# Refining a minibinder against a bacterial DUF2892 protein

The target is a bacterial DUF2892 domain-containing protein.

Target sequence: MLPSTTSRVEQNTAESINQHIRRRTEDNIAYFAQHRHEIEQRLNELDHEWDIERTLEANAATLSLAGVALGALVDKRWLLLPAAVTGFLLQHALQGWCPPIVIFRKRDVRTSKEIDQERYALKALRGDFSQLESVSPASPHDRMHEVLDRVER

Starting binder sequence: SELARMMAELAELQAENMEKMDELQARIAAAQGEGDPRRREELVEEVEREPLRFMGRFFRKIYEYMQAQ

All structures and binding effects described here are computed predictions, not measurements.

## 1. Arg57Glu and Met66Leu

Problem: In the binder's second helix, Arg57 has no lasting contact with the target, while Met66 rests against target Arg77 and hydrogen-bonds to it through the backbone. What do Arg57Glu and Met66Leu do together?

Solution: Predicted binding is weaker, so the starting design remains the incumbent, the best so far. The binder cannot be placed reliably on the target, and this design alone cannot show which replacement is responsible.

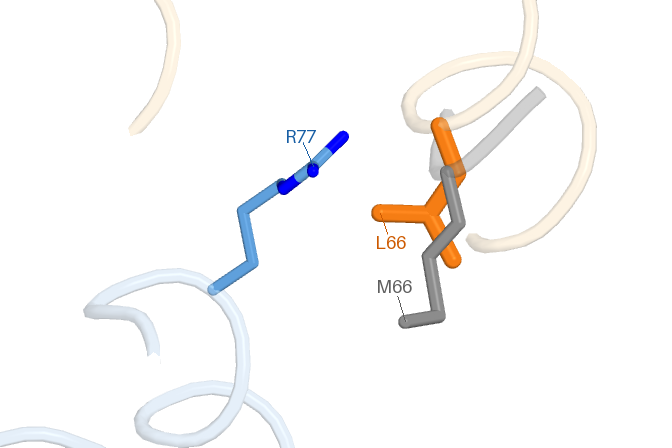
Met66Leu beside target Arg77, with the old side chain in gray, the new one in orange and the target in blue. In every panel, a dashed line is a polar contact in that particular model; the text counts only contacts that most of the models share.

## 2. Met66Leu

Problem: What happens if Met66Leu is made alone, changing only the side chain that lies against target Arg77?

Solution: Predicted binding is essentially unchanged, and the incumbent stays. Leucine touches target Arg77 and Trp78, and binder Ala68 now supplies a backbone hydrogen bond to Arg77. The earlier loss therefore probably involves Arg57Glu, even though that position has no steady partner on the target.

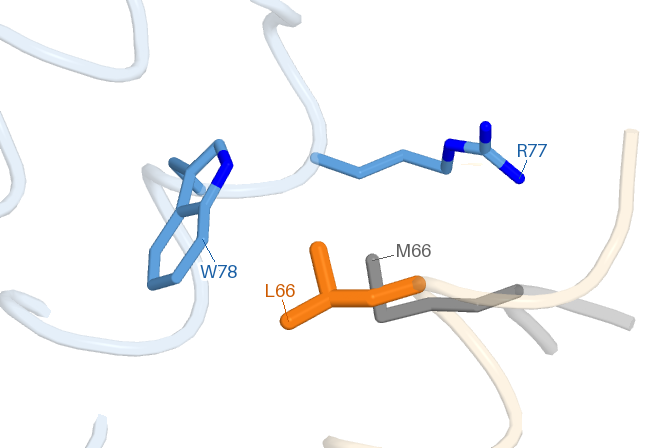
Met66Leu with target Arg77 and Trp78.

## 3. Met6Gln

Problem: Met6, in the binder's first helix, leans on target Leu80. How does the more polar side chain of Met6Gln fare?

Solution: Predicted affinity is about the same, and Met6 is retained. Glutamine only grazes target Arg77 and Leu80, which suggests that the methionine contact contributes little.

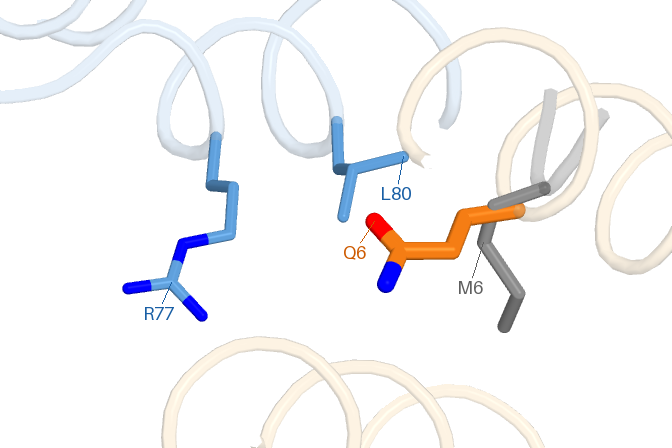
Met6Gln with target Arg77 and Leu80.

## 4. Val47Met

Problem: Val47, in the binder's second helix, sits against target Trp97. Is Val47Met, with its longer and more flexible side chain, expected to help or hurt?

Solution: In this sequence it is expected to hurt, and the incumbent stands. No dependable model of the complex emerges, so the contacts offer no explanation.

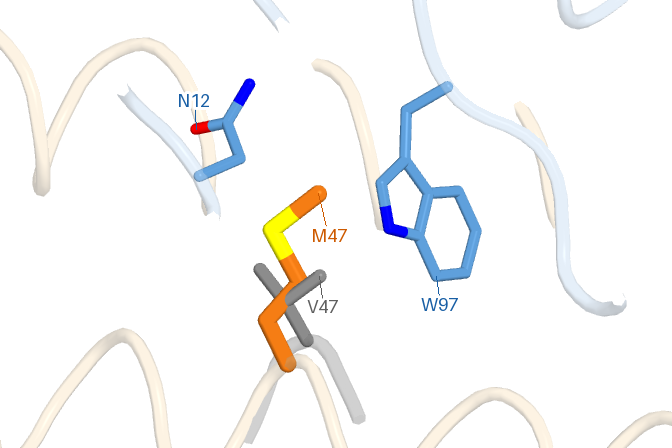
Val47Met with target Asn12 and Trp97.

## 5. Leu3Arg

Problem: Near the start of the binder's first helix, Leu3 touches target Lys76 and Leu80. What follows from Leu3Arg?

Solution: Predicted affinity is much lower, and the replacement is dropped. The bound arrangement becomes uncertain. A plausible reason is that arginine gives up a hydrophobic contact while bringing positive charge toward target Lys76 and Arg77.

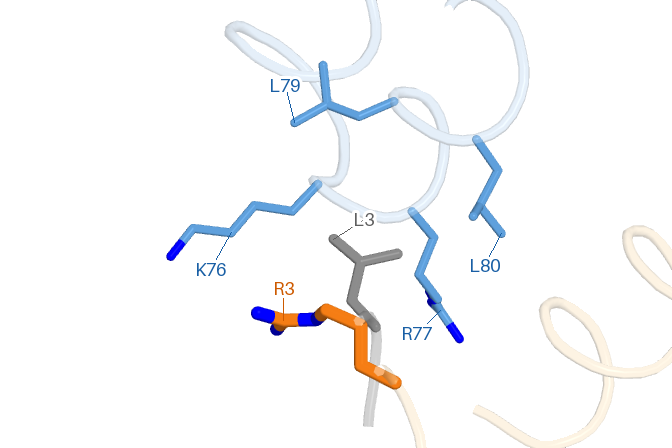
Leu3Arg with target Lys76, Arg77, Leu79 and Leu80.

## 6. Pro51Ser

Problem: Pro51 lies within the binder's second helix, against target Trp97 and Pro99. How does Pro51Ser compare?

Solution: Predicted binding is improved, making this design the incumbent. Serine keeps the same partners. Nearby, binder Glu48 gains a salt bridge to target Lys106, while binder Phe54 and Met55 reach target Pro99 and Pro100, respectively. Proline lacks the backbone NH that a helix uses for hydrogen bonding, so replacing it may let this stretch settle more closely against the target.

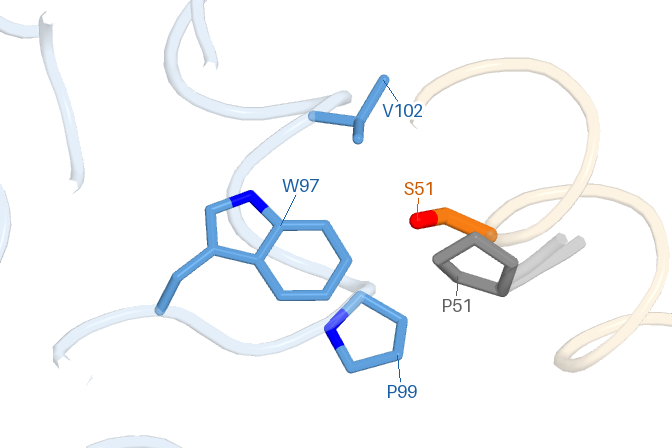
Pro51Ser with target Trp97, Pro99 and Val102.

## 7. Glu48Tyr

Problem: Glu48, in the binder's second helix, touches target Val102 and pairs its charge with target Lys106. What is the effect of Glu48Tyr?

Solution: The design is inferior by the score, so glutamate stays. Tyrosine spreads across target Thr13, Ala14, Ile17, Val102 and Lys106 and hydrogen-bonds to the backbone of Ala14. The wider contact apparently does not make up for the missing salt bridge.

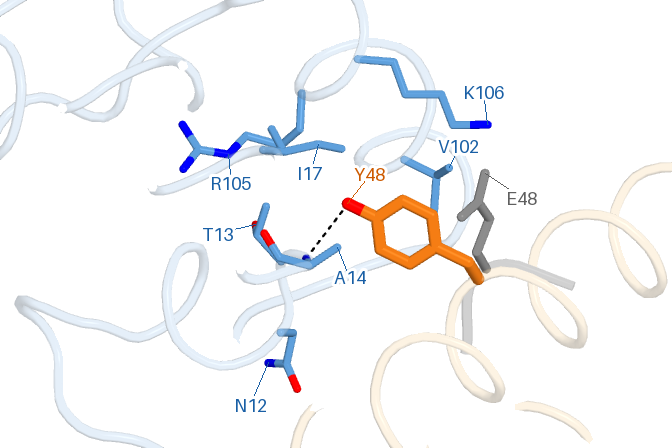
Glu48Tyr with target residues including Thr13, Ala14, Ile17, Val102 and Lys106.

## 8. Gln14Met

Problem: Gln14, in the binder's first helix, lies on target Gly87 and hydrogen-bonds to its backbone. What does the nonpolar replacement Gln14Met do?

Solution: Predicted affinity is higher, and Met14 joins Ser51 in the incumbent. Methionine covers target Gly87 and Phe88. Binder Leu10 and Met18 also gain contact with target Leu80 and Leu94, although binder Phe54 and Tyr65 lose their packing against target Pro99 and Arg77. A glycine beside a phenylalanine offers a largely nonpolar patch, which probably rewards hydrophobic packing more than a hydrogen bond.

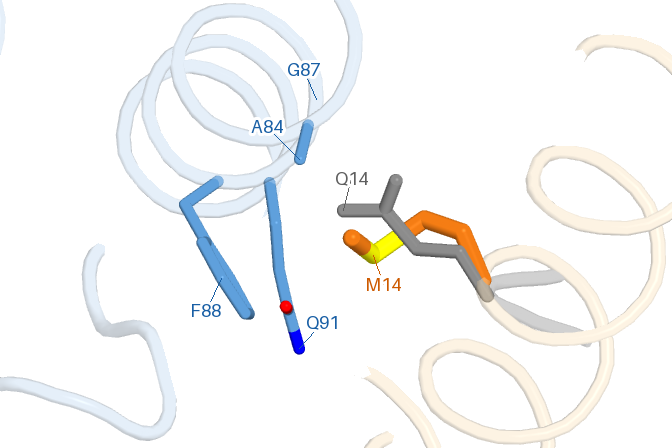
Gln14Met with target Ala84, Gly87, Phe88 and Gln91.

## 9. Glu48His and Ser51Gln

Problem: Binder Glu48 meets target Val102 and Lys106, and binder Ser51 meets target Trp97 and Pro99. How does a design with both Glu48His and Ser51Gln fare?

Solution: Predicted binding is greatly reduced, and neither replacement is kept. Histidine hydrogen-bonds to the backbone of target Asn12, and glutamine to target Gln91. However, the salt bridge disappears, some packing elsewhere is lost, and binder Glu41 approaches the like charge of target Glu15. The lost charge pair, the added bulk at position 51, or both could be responsible.

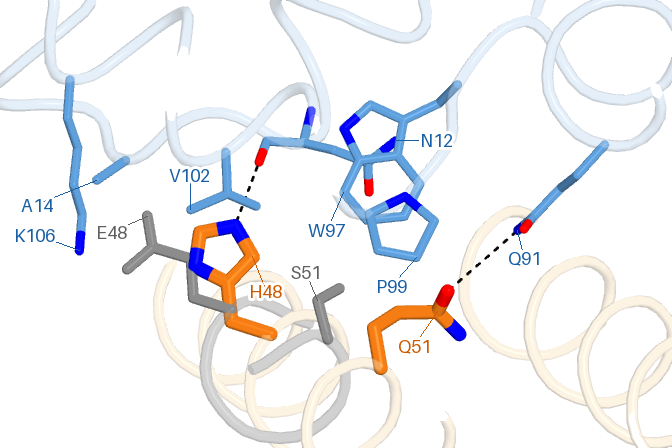
Glu48His and Ser51Gln with target residues including Asn12, Gln91, Trp97, Pro99 and Lys106.

## 10. Gln25Arg and Arg40Lys

Problem: Gln25, in the binder's first helix, hydrogen-bonds to target Arg8 and touches target Asn12. Arg40, in its second helix, hydrogen-bonds to the target backbone at Glu10, Gln11 and Thr13. What comes of Gln25Arg with Arg40Lys?

Solution: The pair is expected to hurt considerably, and the incumbent holds. The new arginine bonds to the backbone of target Gln95 instead, while the lysine only brushes target Gln11. Lysine may be unable to reproduce the bonding of arginine's broad guanidinium group, and target Arg8 may repel an arginine at position 25. This design cannot separate those effects.

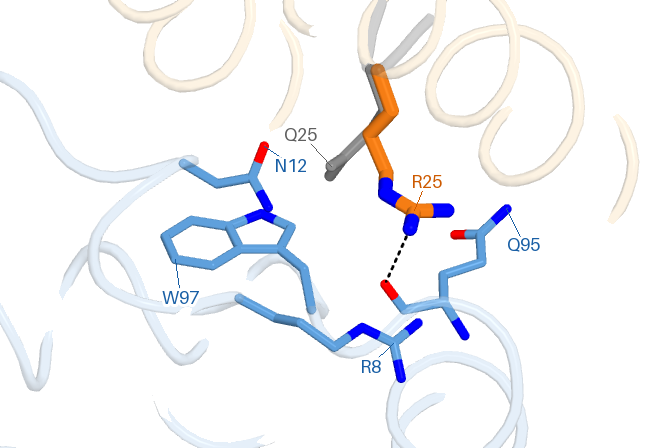
Gln25Arg with target Arg8, Asn12, Gln95 and Trp97.

## 11. Met66Leu

Problem: In the current incumbent, Met66 touches target Arg77 and Trp78 and has a backbone hydrogen bond to Arg77. How does Met66Leu behave now that the binder carries Met14 and Ser51?

Solution: Again there is no appreciable change in predicted binding, and Met66 stays. Leucine touches the same residues without the hydrogen bond, so either hydrophobic side chain seems adequate.

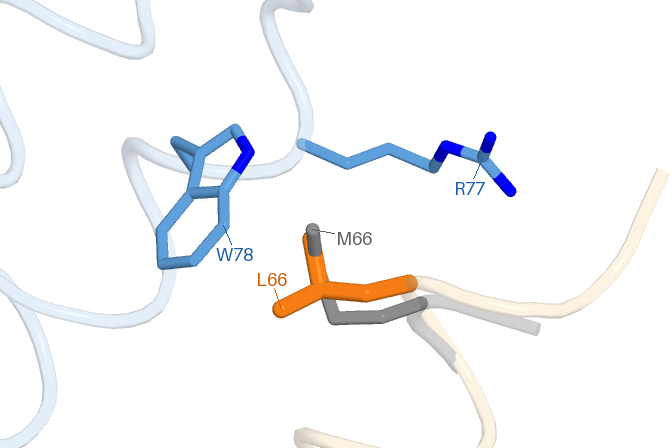
Met66Leu next to target Arg77 and Trp78.

## 12. Met18Asn

Problem: Met18, in the binder's first helix, lies along target Gln91, Leu94 and Gln95, with a backbone hydrogen bond to Gln95. What does Met18Asn do among these partly polar neighbors?

Solution: Predicted binding is far weaker, so methionine is retained. The model finds no trustworthy placement for the binder. Asparagine is probably too short and polar to cover this surface, where even the target's glutamines have nonpolar stems to pack against.

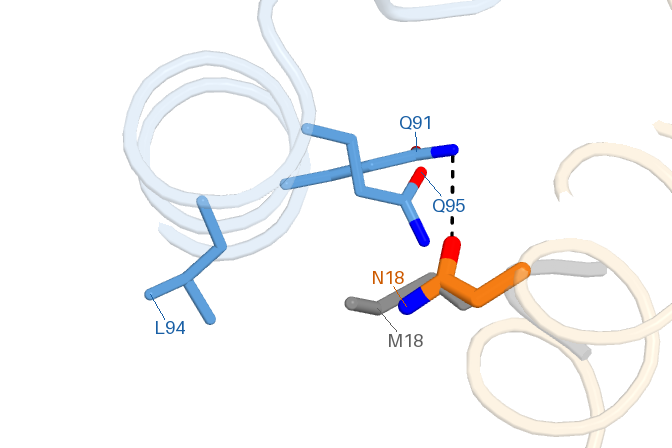
Met18Asn with target Gln91, Leu94 and Gln95.

## 13. Pro37Glu and Val47Met

Problem: Pro37, early in the binder's second helix, makes no consistent target contact, while binder Val47 still touches target Trp97. What happens when Pro37Glu accompanies Val47Met?

Solution: This design is superior by the score and becomes the incumbent, carrying both replacements forward. Met47 spans target Asn12 and Trp97. Binder Gln25 gains a hydrogen bond to target Gln95 and contact with Trp97, and binder Ile28 reaches target Gln11. There are apparent costs too: binder Glu37 sits near the like charge of target Glu15, binder Met18 loses some packing, and binder Arg40 loses its bond to target Glu10.

Val47Met alone lowers predicted affinity in design 4, so its effect appears to depend on context. The difference could come from Pro37Glu or from the Met14 and Ser51 adopted since, and neither new replacement can take sole credit.

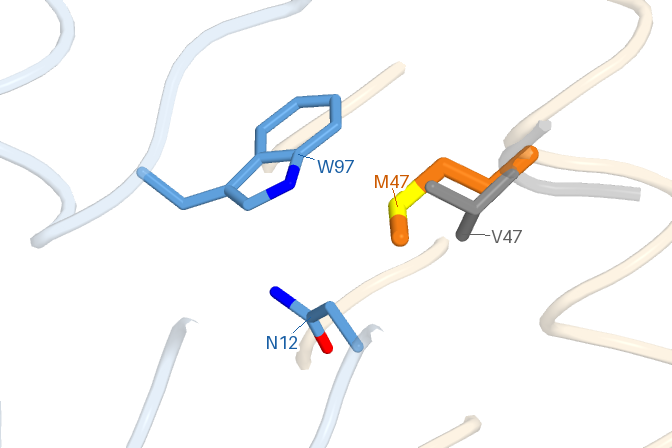
Val47Met next to target Asn12 and Trp97.

## 14. Glu48Arg

Problem: Binder Glu48 still touches target Val102 and forms a salt bridge with target Lys106. How does Glu48Arg affect the design?

Solution: Much lower predicted affinity leaves the incumbent in place. No reliable bound structure is available, but reversing the charge probably turns attraction to target Lys106 into repulsion. The tyrosine and histidine designs are also consistent with a preference for negative charge here.

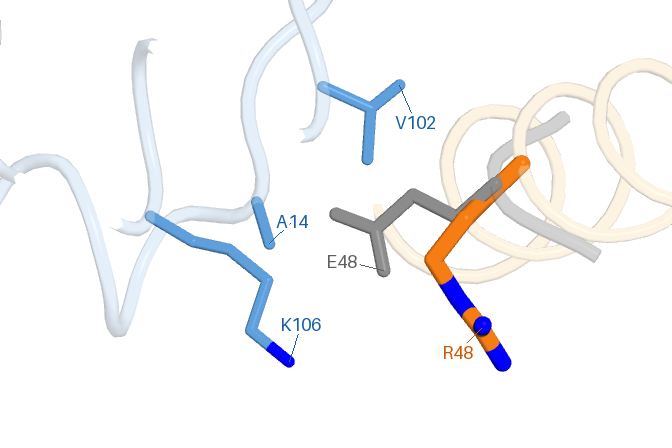
Glu48Arg with target Ala14, Val102 and Lys106.

## 15. Met21Leu

Problem: Met21, in the binder's first helix, rests on target Trp97. What results from Met21Leu, an exchange of one hydrophobic residue for another?

Solution: Predicted binding is reduced, and Met21 stays. Leucine touches target Trp97 and Pro99, and some packing is gained elsewhere, but binder Gln25 loses its hydrogen bond to target Gln95 and its contact with Trp97. The branched leucine may fit around the tryptophan less readily than flexible methionine, disturbing its neighbor.

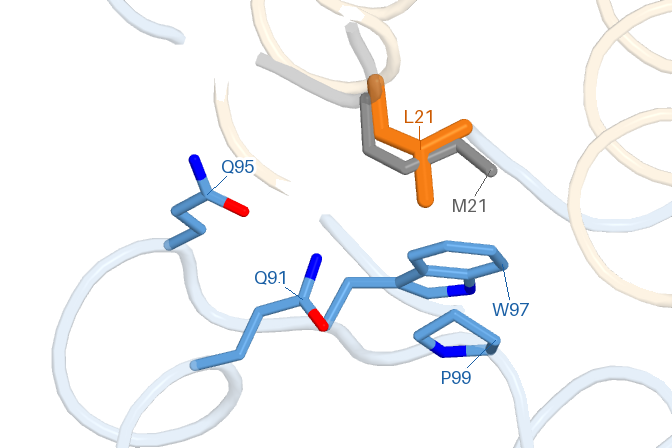
Met21Leu with target Gln91, Gln95, Trp97 and Pro99.

## 16. Leu3Phe

Problem: Binder Leu3 lies against target Lys76 and Leu80. What does the aromatic ring of Leu3Phe do here?

Solution: Predicted affinity stays about level, and the incumbent is kept. Phenylalanine adds contact with target Arg77 and Leu79, while binder Met7 shifts from target Leu79 to Ala83. Taken with Leu3Arg, this suggests that the site favors a hydrophobic residue but gains little from a larger one.

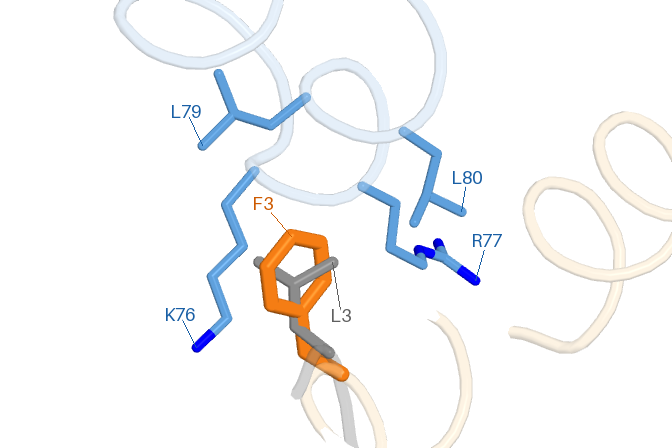
Leu3Phe with target Lys76, Arg77, Leu79 and Leu80.

## What this target wants from a binder

The best design overall is design 13, which carries Gln14Met, Pro37Glu, Val47Met and Pro51Ser. Its predicted binding is far stronger than that of the starting design, and its interface is modelled with confidence.

Final binder sequence: SELARMMAELAELMAENMEKMDELQARIAAAQGEGDERRREELVEEMERESLRFMGRFFRKIYEYMQAQ

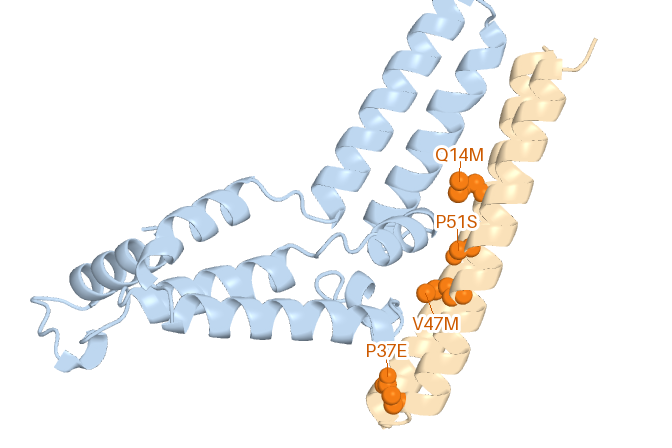
The final complex, with the target in pale blue, the binder in pale orange and the side chains that differ from the start as orange spheres.

Along the binder's first helix, the predictions favor hydrophobic side chains: leucine or phenylalanine at position 3 against target Leu80, methionine at 14 over target Gly87 and Phe88, and methionines at 18 and 21 against target Gln91 and Trp97.

On the second helix, they favor glutamate at 48 to pair with target Lys106 and serine over proline at 51, beside target Pro99. Methionine at 47 is favored only in the design that also has Glu37, Met14 and Ser51. Binder Phe54, Met55, Phe58 and Phe59 cover the nonpolar target surface around Ala84, Phe88 and Pro99, although no design tests them. Binder Gln25 and Arg40 hydrogen-bond to the target's N-terminal region and are best kept as a pair, whereas position 6 tolerates glutamine and position 66 leucine.

The predictions argue against arginine at binder position 3, asparagine at 18, leucine at 21, loss of the negative charge at 48 and probably glutamate at 57. Overall, they favor matching each patch of the target in charge and shape over simply touching more of it.